The target is an ABM domain-containing protein from Bacteria; the sequence below may be one domain of a longer protein. The binder is a nanobody, a single antibody domain that reads its target mainly through three loops, CDR1, CDR2 and CDR3.

Target: MLIIEGWLHFAPGEIDKFAEAARIMVEATHQEEGCLHYSFARDMANPDILRIAERWTDDAALDAHLTSPHMAAFGAGLAQVERIGADIRLYNGDEVRRIM

Starting nanobody: EVQLVESGGGLVQPGGSLRLSCAASGVTSSENAMGWFRQAPGKGREFVATHVIYRTIDRTNYADSVKGRFTISRDNAGNSVYLQMNSLRAEDTAVYYCLFGDRSRFSPFFLEAYWGQGTQVTVSS

The predicted pose of the binder on its target:
Amino acid sequence: MLIIEGWLHFAPGEIDKFAEAARIMVEATHQEEGCLHYSFARDMANPDILRIAERWTDDAALDAHLTSPHMAAFGAGLAQVERIGADIRLYNGDEVRRIM
Amino acid sequence: EVQLVESGGGLVQPGGSLRLSCAASGVTSSENAMGWFRQAPGKGREFVATHVIYRTIDRTNYADSVKGRFTISRDNAGNSVYLQMNSLRAEDTAVYYCLFGDRSRFSPFFLEAYWGQGTQVTVSS
């Protein structure tokens, strides 16, 4: 299982300009084969940070996602807002057990 | 650093055709995405077409609004991308932007894409 987690840090006030693009991205991504989880959330401690959580069945599913038209639209939207930082990481792992 | 040079925009009547070109220099990977977005006045950038070459992927994608009318292609070297636009309509009027992205430490392809300066396409009788 592939796991992506991280954050995008926007300049003050820029994250709201991106909200519709982010929503469209999540909706399109949920339709993809091999998408187990896909979520964007605003960080409670810093409202200019967008948190990212994703789970994918395998490399083929993630490759299809990264090269999709909705990823291209998302990237175009992201290029139009000011971003001051990012840290997004990919892990390979398995669920040990469900806690809740 | 990748640089993009666009050409081929202009004024055309409804039903006409144009061919846009975009040349990329400084390309270091044959595995990349190239494509076109457009922006009409007062609107955000809209996806038009992409061609992606990555691992087993060699795929073109089109927006529903342009399918059957527009064709994306590349030269043999893969460093220039073209957009053949046929049966043009007034709603195709926009600035067309070339994009280039590869899988680098700044991945994924479209998050740190390079963009051209834009070329104006105007469809008017």

The chemical problem is one of mixed character. Much of the target's site is a helical surface of small and apolar side chains, among them Leu66, Met71, Ala72, Ala73, Ala76 and Leu78. Such a surface offers little to hydrogen-bond with, so a binder has to cover it closely with apolar groups. Beside it lie Thr67, which is polar, and Asp63, which is negatively charged and costly to bury without a partner.

The starting nanobody addresses both parts. From CDR2, Arg55 forms a salt bridge with target Asp63, and Arg59 hydrogen-bonds to Thr67. From CDR3, Pro108, Phe109, Phe110 and Leu111 cover apolar ground, helped by framework residues Phe37, Phe47 and Trp115.

Structures and verdicts alike are computed: no experiment has tested whether any mutation strengthens, weakens or preserves binding. Each variant is built on the reference, the best design so far, and replaces it only if predicted to be better. Binder residues are numbered sequentially along the chain. Each heading names the mutations, so pause there and guess.

## Variant 1: R55H

Predicted affinity after R55H stands below that of the reference, here the starting nanobody. Residue 55 sits in CDR2, where Arg55 forms a salt bridge with target Asp63. His55 keeps only a hydrogen bond to that aspartate. New contacts appear elsewhere, including Phe47 against Ala72, but they do not rescue the prediction. A likely reason is charge: histidine is mostly neutral at ordinary pH, so it answers an acid less firmly than arginine. The starting nanobody remains the reference.

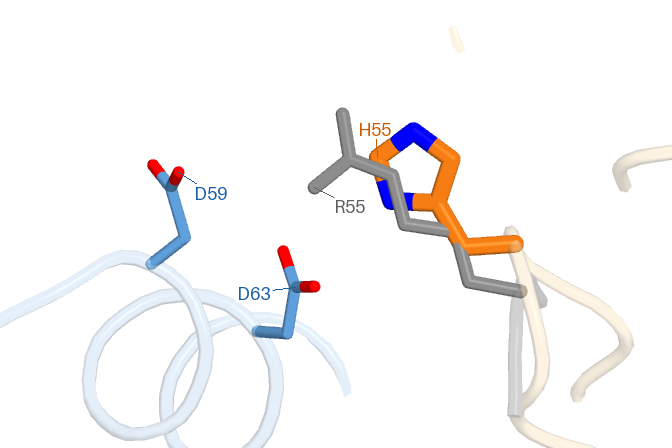
Close-up of R55H, with the old side chain in gray, the new one in orange and target residues Asp59 and Asp63 in blue. These views use one predicted model apiece and draw its polar contacts as dashes; the discussion ignores those that don't recur across predictions.

## Variant 2: R103M and E112S

The variant carrying R103M and E112S shows improved predicted binding to the target. Both positions are in CDR3. Arg103 only grazes target Asp63 and Leu66; Met103 touches Leu66 and Thr67, just as lightly. Glu112 has a marginal contact with target Arg83, and Ser112 has none. The nanobody also shifts on the target, and Phe47 gains Ala72 and Ala73 while Phe37 loses Ala73. An apolar methionine plausibly suits the ground near Leu66 better than a charged arginine, but the two mutations came together and the credit cannot be divided. Both are carried forward.

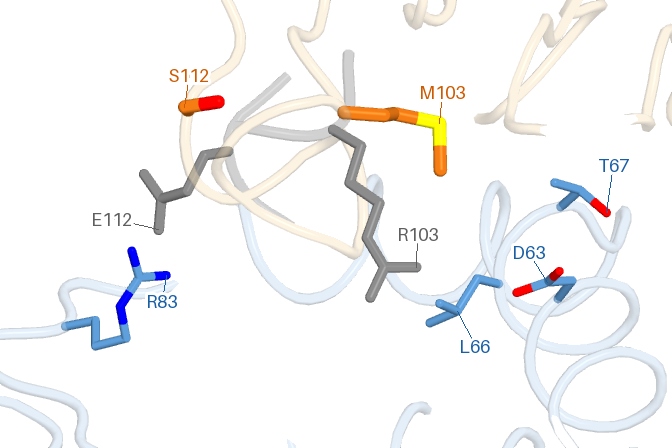
Close-up of R103M and E112S with target residues Asp63, Leu66, Thr67 and Arg83.

## Variant 3: R59K and F106R

With R59K and F106R, the modelled interface is likely better than that of the reference. In CDR2, Arg59 hydrogen-bonds to Thr67 and to the backbone of Ala64; Lys59 keeps a single hydrogen bond, to the backbone of Thr67. In CDR3, Phe106 has no steady contact with the target, whereas Arg106 forms salt bridges with both Asp59 and Asp63 and packs against Leu90. Tyr54 also gains a hydrogen bond to Asp63. The new positive charge beside two acids is the likelier source of the gain, though this pair alone cannot prove it. Both mutations join the reference.

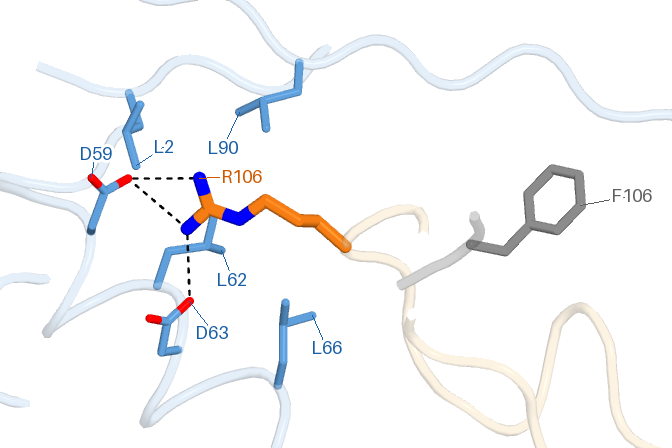
Close-up of F106R, the old binder laid onto the new pose, with target residues Leu2, Asp59, Leu62, Asp63, Leu66 and Leu90.

## Variant 4: R55K and M103F

The predicted binding call for R55K with M103F is no change, or close to it. Lys55 preserves the salt bridge with target Asp63 and also packs against it. In CDR3, Met103 rests on Leu66, while Phe103 moves its contact to Thr67. Tyr54 loses its hydrogen bond to Asp63, and Phe47 gains Pro69. The result fits the idea that position 55 needs a positive charge more than arginine in particular, although a small effect of one mutation could be hiding one from the other. The reference stays as it was.

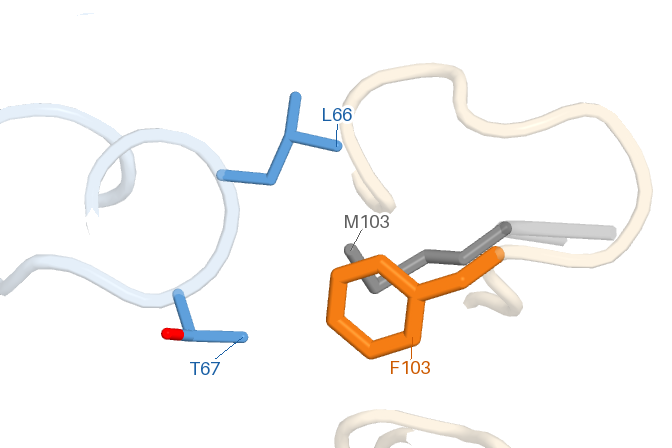
Close-up of M103F with target residues Leu66 and Thr67.

## Variant 5: I57R and L111V

For the variant with I57R and L111V, the predicted strength of binding shrinks greatly. Ile57, in CDR2, packs against target Asp63 and Thr67; Arg57 makes no steady contact, despite the acid nearby. In CDR3, the backbone of Leu111 hydrogen-bonds to target Arg83, and that bond is absent with Val111. Phe47 also gives up Ala72 and Ala73. Swapping a compact apolar residue for a long charged one may cost the close fit at 57, but the share owed to each mutation is unknown. Neither is kept.

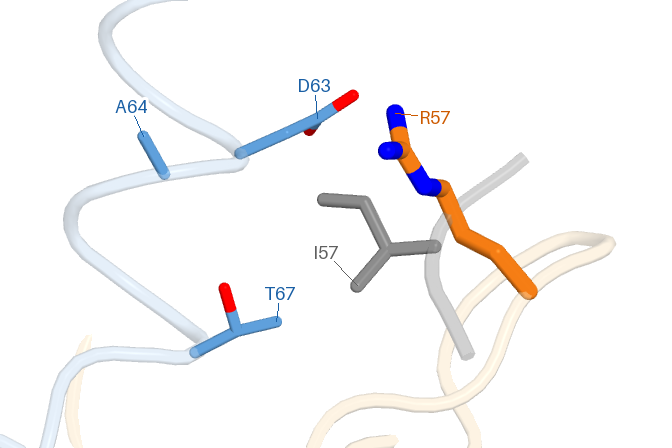
Close-up of I57R with target residues Asp63, Ala64 and Thr67.

## Variant 6: A33V

Predicted affinity after A33V stands above that of the reference. Residue 33 is in CDR1 and has no steady contact with the target, either as alanine or as valine. The changes appear elsewhere: Phe47 gains Pro69, Lys59 packs on Thr67, and Arg106 adds a hydrogen bond to the backbone of Asp59. The bulkier apolar side chain may help support the neighboring binder residues, but the contacts show only that any benefit is indirect. A33V is carried forward.

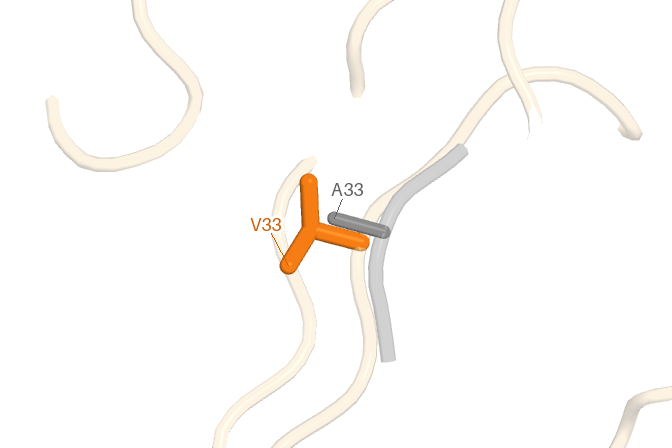
Close-up of A33V, where no target residue is close enough to be drawn.

## Variant 7: S112E

The S112E variant shows essentially unchanged predicted binding to the target. It restores the glutamate that the starting nanobody had at this CDR3 position. Neither Ser112 nor Glu112 makes a steady contact with the target, which fits the flat result. It also suggests that E112S contributed little to the earlier paired gain, though the surroundings have changed since then. Ser112 stays.

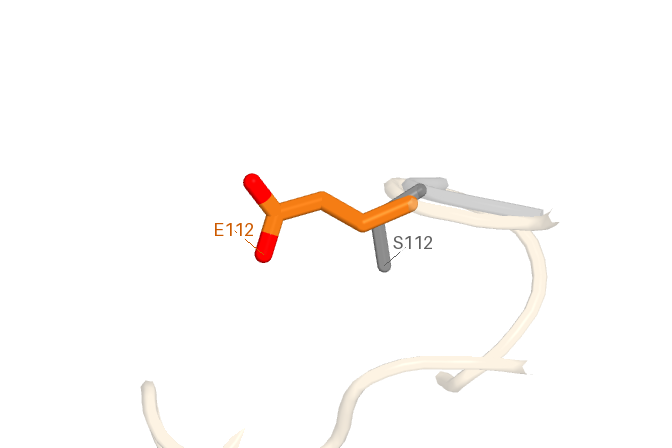
Close-up of S112E, where no target residue is close enough to be drawn.

## Variant 8: P108A and F109N

With P108A and F109N, the modelled interface is likely worse than that of the reference. In CDR3, Pro108 packs on target Leu66 and Met71, and Phe109 on Met71 and Ala72. Ala108 and Asn109 hold none of these contacts. The pose shifts, and Phe47 leaves Ala72 and Ala73, while Val33 picks up Ala72. The likely reason is that a smaller side chain and a polar one offer less to an apolar surface. The two effects cannot be separated, and the reference stands.

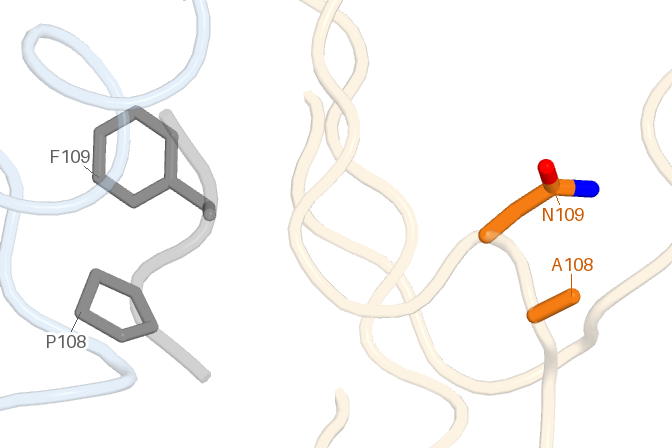
Close-up of P108A and F109N, the old binder laid onto the new pose, with no target residue close enough to be drawn.

## Variant 9: I53S

The predicted binding call for I53S is roughly no change. Position 53 lies in CDR2, yet neither Ile53 nor Ser53 has a steady contact with the target. Phe47 loses Pro69 and Arg106 loses its packing on Asp59, apparently at little cost. Going from apolar to polar matters little where the target is not touched. Ile53 remains.

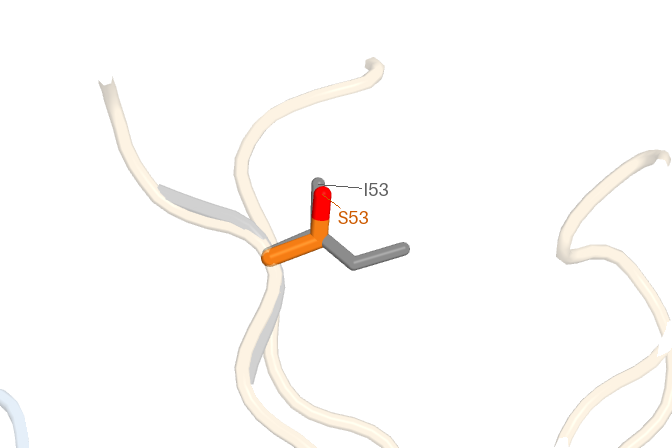
Close-up of I53S, where no target residue is close enough to be drawn.

## Variant 10: R55D and F109W

For the variant with R55D and F109W, the predicted strength of binding shrinks greatly. Arg55 has its salt bridge with target Asp63; Asp55 instead places a second negative charge near that acid. Trp109 keeps the contact Phe109 has with Ala72 but loses Met71. Tyr54 also drops its hydrogen bond to Asp63. Repulsion between like charges is a probable contributor, while the effect of tryptophan alone stays unknown. The reference is unchanged.

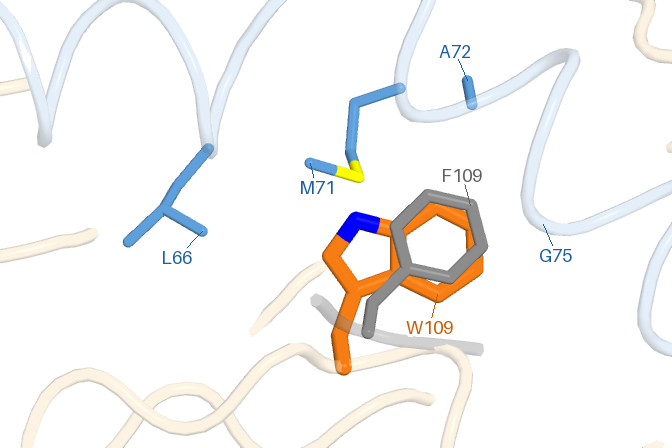
Close-up of F109W with target residues Leu66, Met71, Ala72 and Gly75.

## Variant 11: M103L and R106S

Predicted affinity after M103L and R106S stands far below that of the reference. Met103 packs on target Leu66, and Leu103 only brushes it. Arg106 has salt bridges with Asp59 and Asp63, a hydrogen bond to the backbone of Asp59, and packing on Leu62 and Leu90; Ser106 merely grazes Leu66. The pose shifts as well. Serine has no charge to offer the two acids, which probably accounts for much of the loss, though M103L may add to it. Neither mutation is kept.

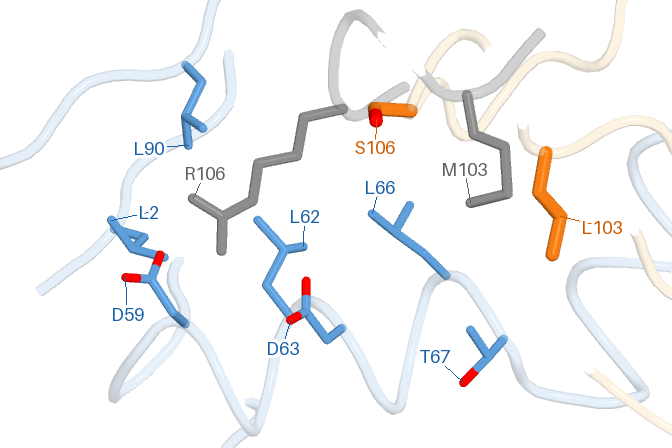
Close-up of M103L and R106S with target residues Leu2, Asp59, Leu62, Asp63, Leu66, Thr67 and Leu90.

## Variant 12: M103V and F109Y

The variant carrying M103V and F109Y shows greatly reduced predicted binding to the target. Val103 loses the contact that Met103 makes with Leu66. Tyr109 stays near Leu66, Met71 and Ala72 but touches them only weakly, where Phe109 packs firmly on the last two. A shorter side chain at 103 and an added polar hydroxyl at 109 could both loosen the apolar contact, and the pair does not reveal which matters more. The reference holds.

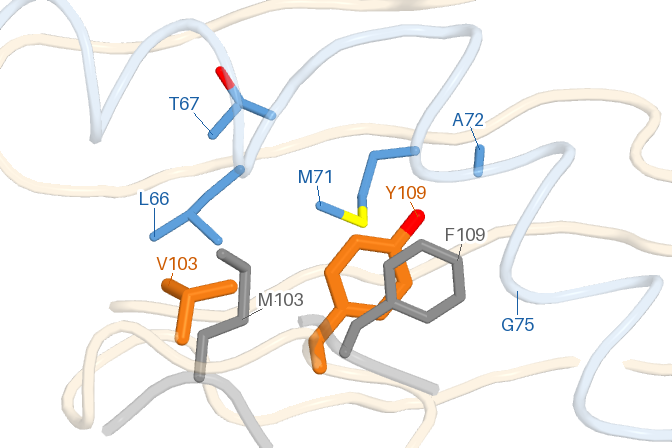
Close-up of M103V and F109Y with target residues Leu66, Thr67, Met71, Ala72 and Gly75.

## Variant 13: R106T and S107D

With R106T and S107D, the modelled interface is likely far worse than that of the reference. Thr106 makes no steady contact, so the salt bridges to target Asp59 and Asp63 are gone. Ser107 only grazes Leu66, and Asp107 touches nothing steadily. Tyr54 loses its hydrogen bond to Asp63, and Phe109 loses Ala72. Removing a positive charge beside two acids is the likeliest cause, but the added aspartate may also hurt. Both mutations are dropped.

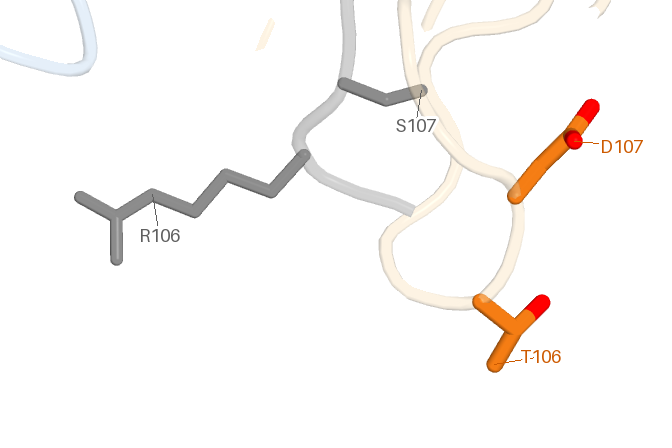
Close-up of R106T and S107D, the old binder laid onto the new pose, with no target residue close enough to be drawn.

## Variant 14: R106P

The predicted binding call for R106P is a large loss. Here position 106 changes alone. Pro106 keeps none of the contacts of Arg106: no salt bridges to target Asp59 and Asp63, and no packing on Leu62 or Leu90. The pose shifts, and Phe47 leaves Ala72 and Ala73. Proline is uncharged, so the acids lose their partner. This single mutation supports the view that Arg106 is important in its own right. The reference stays.

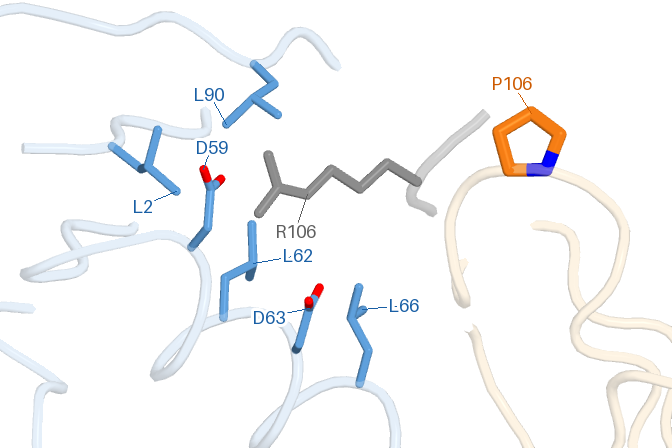
Close-up of R106P with target residues Leu2, Asp59, Leu62, Asp63, Leu66 and Leu90.

## Variant 15: K59R

For the K59R variant, the predicted strength of binding persists, near enough. Lys59 hydrogen-bonds to the backbone of target Thr67 and packs on that residue. Arg59 does the same and adds a second hydrogen bond to Thr67, with no clear predicted benefit. Both side chains are long and positively charged, which may be why they are interchangeable here. It follows that R59K probably added little to its earlier pairing with F106R. Lys59 remains.

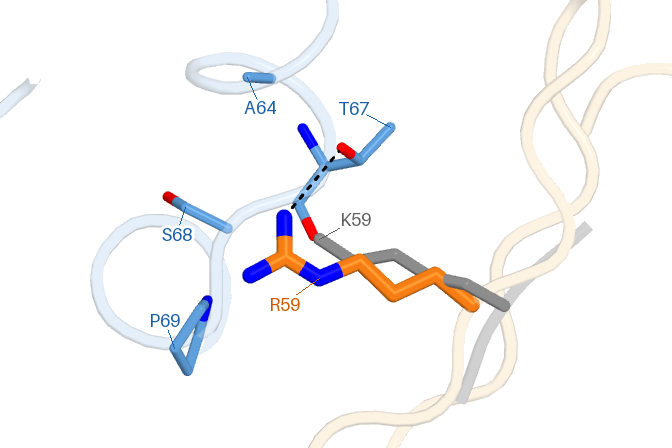
Close-up of K59R with target residues Ala64, Thr67, Ser68 and Pro69.

## Variant 16: S107G

Predicted affinity after S107G stands about level with that of the reference. Ser107 barely reaches target Leu66, and Gly107 does no more. Losing a small side chain that contributes so little would be expected to change little. Ser107 is kept.

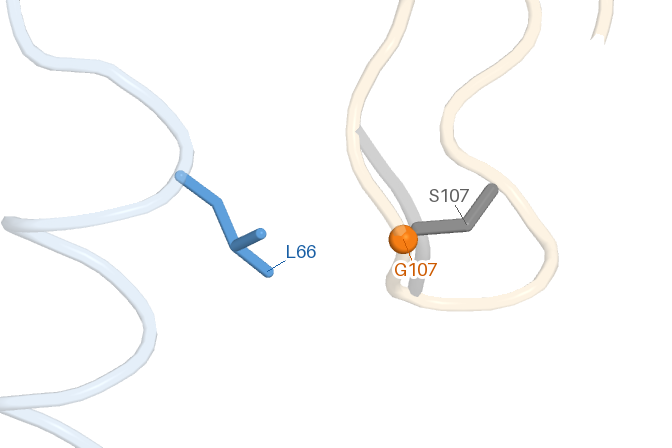
Close-up of S107G with target residue Leu66.

## The final design

The best design overall is the one reached with A33V. It carries R103M, E112S, R59K, F106R and A33V, and is predicted to bind far better than the starting nanobody.

Final nanobody: EVQLVESGGGLVQPGGSLRLSCAASGVTSSENVMGWFRQAPGKGREFVATHVIYRTIDKTNYADSVKGRFTISRDNAGNSVYLQMNSLRAEDTAVYYCLFGDMSRRSPFFLSAYWGQGTQVTVSS

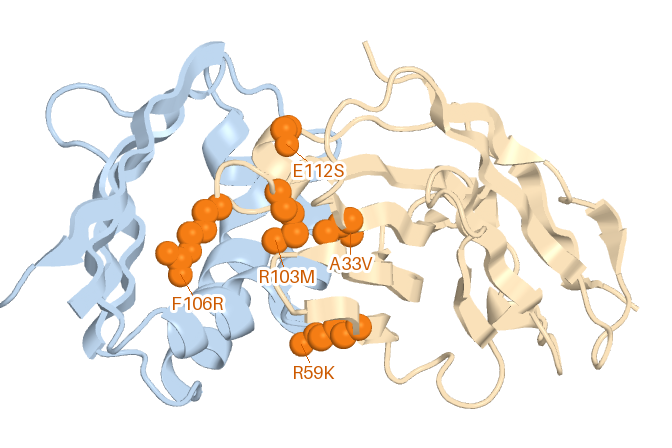
The whole final complex, with the target in pale blue, the binder in pale orange and the side chains that differ from the start as orange spheres.

## What this target wants from a binder

The predictions favor positive charge facing target Asp59 and Asp63. Position 106 is the clearest case: arginine reaches both acids, and serine, threonine and proline all coincide with large predicted losses, proline on its own. At 55, arginine or lysine appears to serve, histidine is weaker, and aspartate is best avoided. At 59, lysine and arginine look equivalent beside Thr67.

Over the apolar surface, the predictions favor keeping Pro108 and Phe109. Every variant that altered 109 fared worse, whether with asparagine, tryptophan or tyrosine, but always alongside another mutation. Position 103 seems to want a sizeable apolar side chain: methionine and phenylalanine look similar, while leucine and valine appeared only in losing pairs. Ile57 and Leu111 are also best left alone, since changing them together was costly, though which one matters more is unresolved.

Positions 53, 107 and 112 tolerate some change because they hardly touch the target, although aspartate at 107 remains suspect. Valine at 33 is a reminder that a residue can help the prediction without contacting the target at all.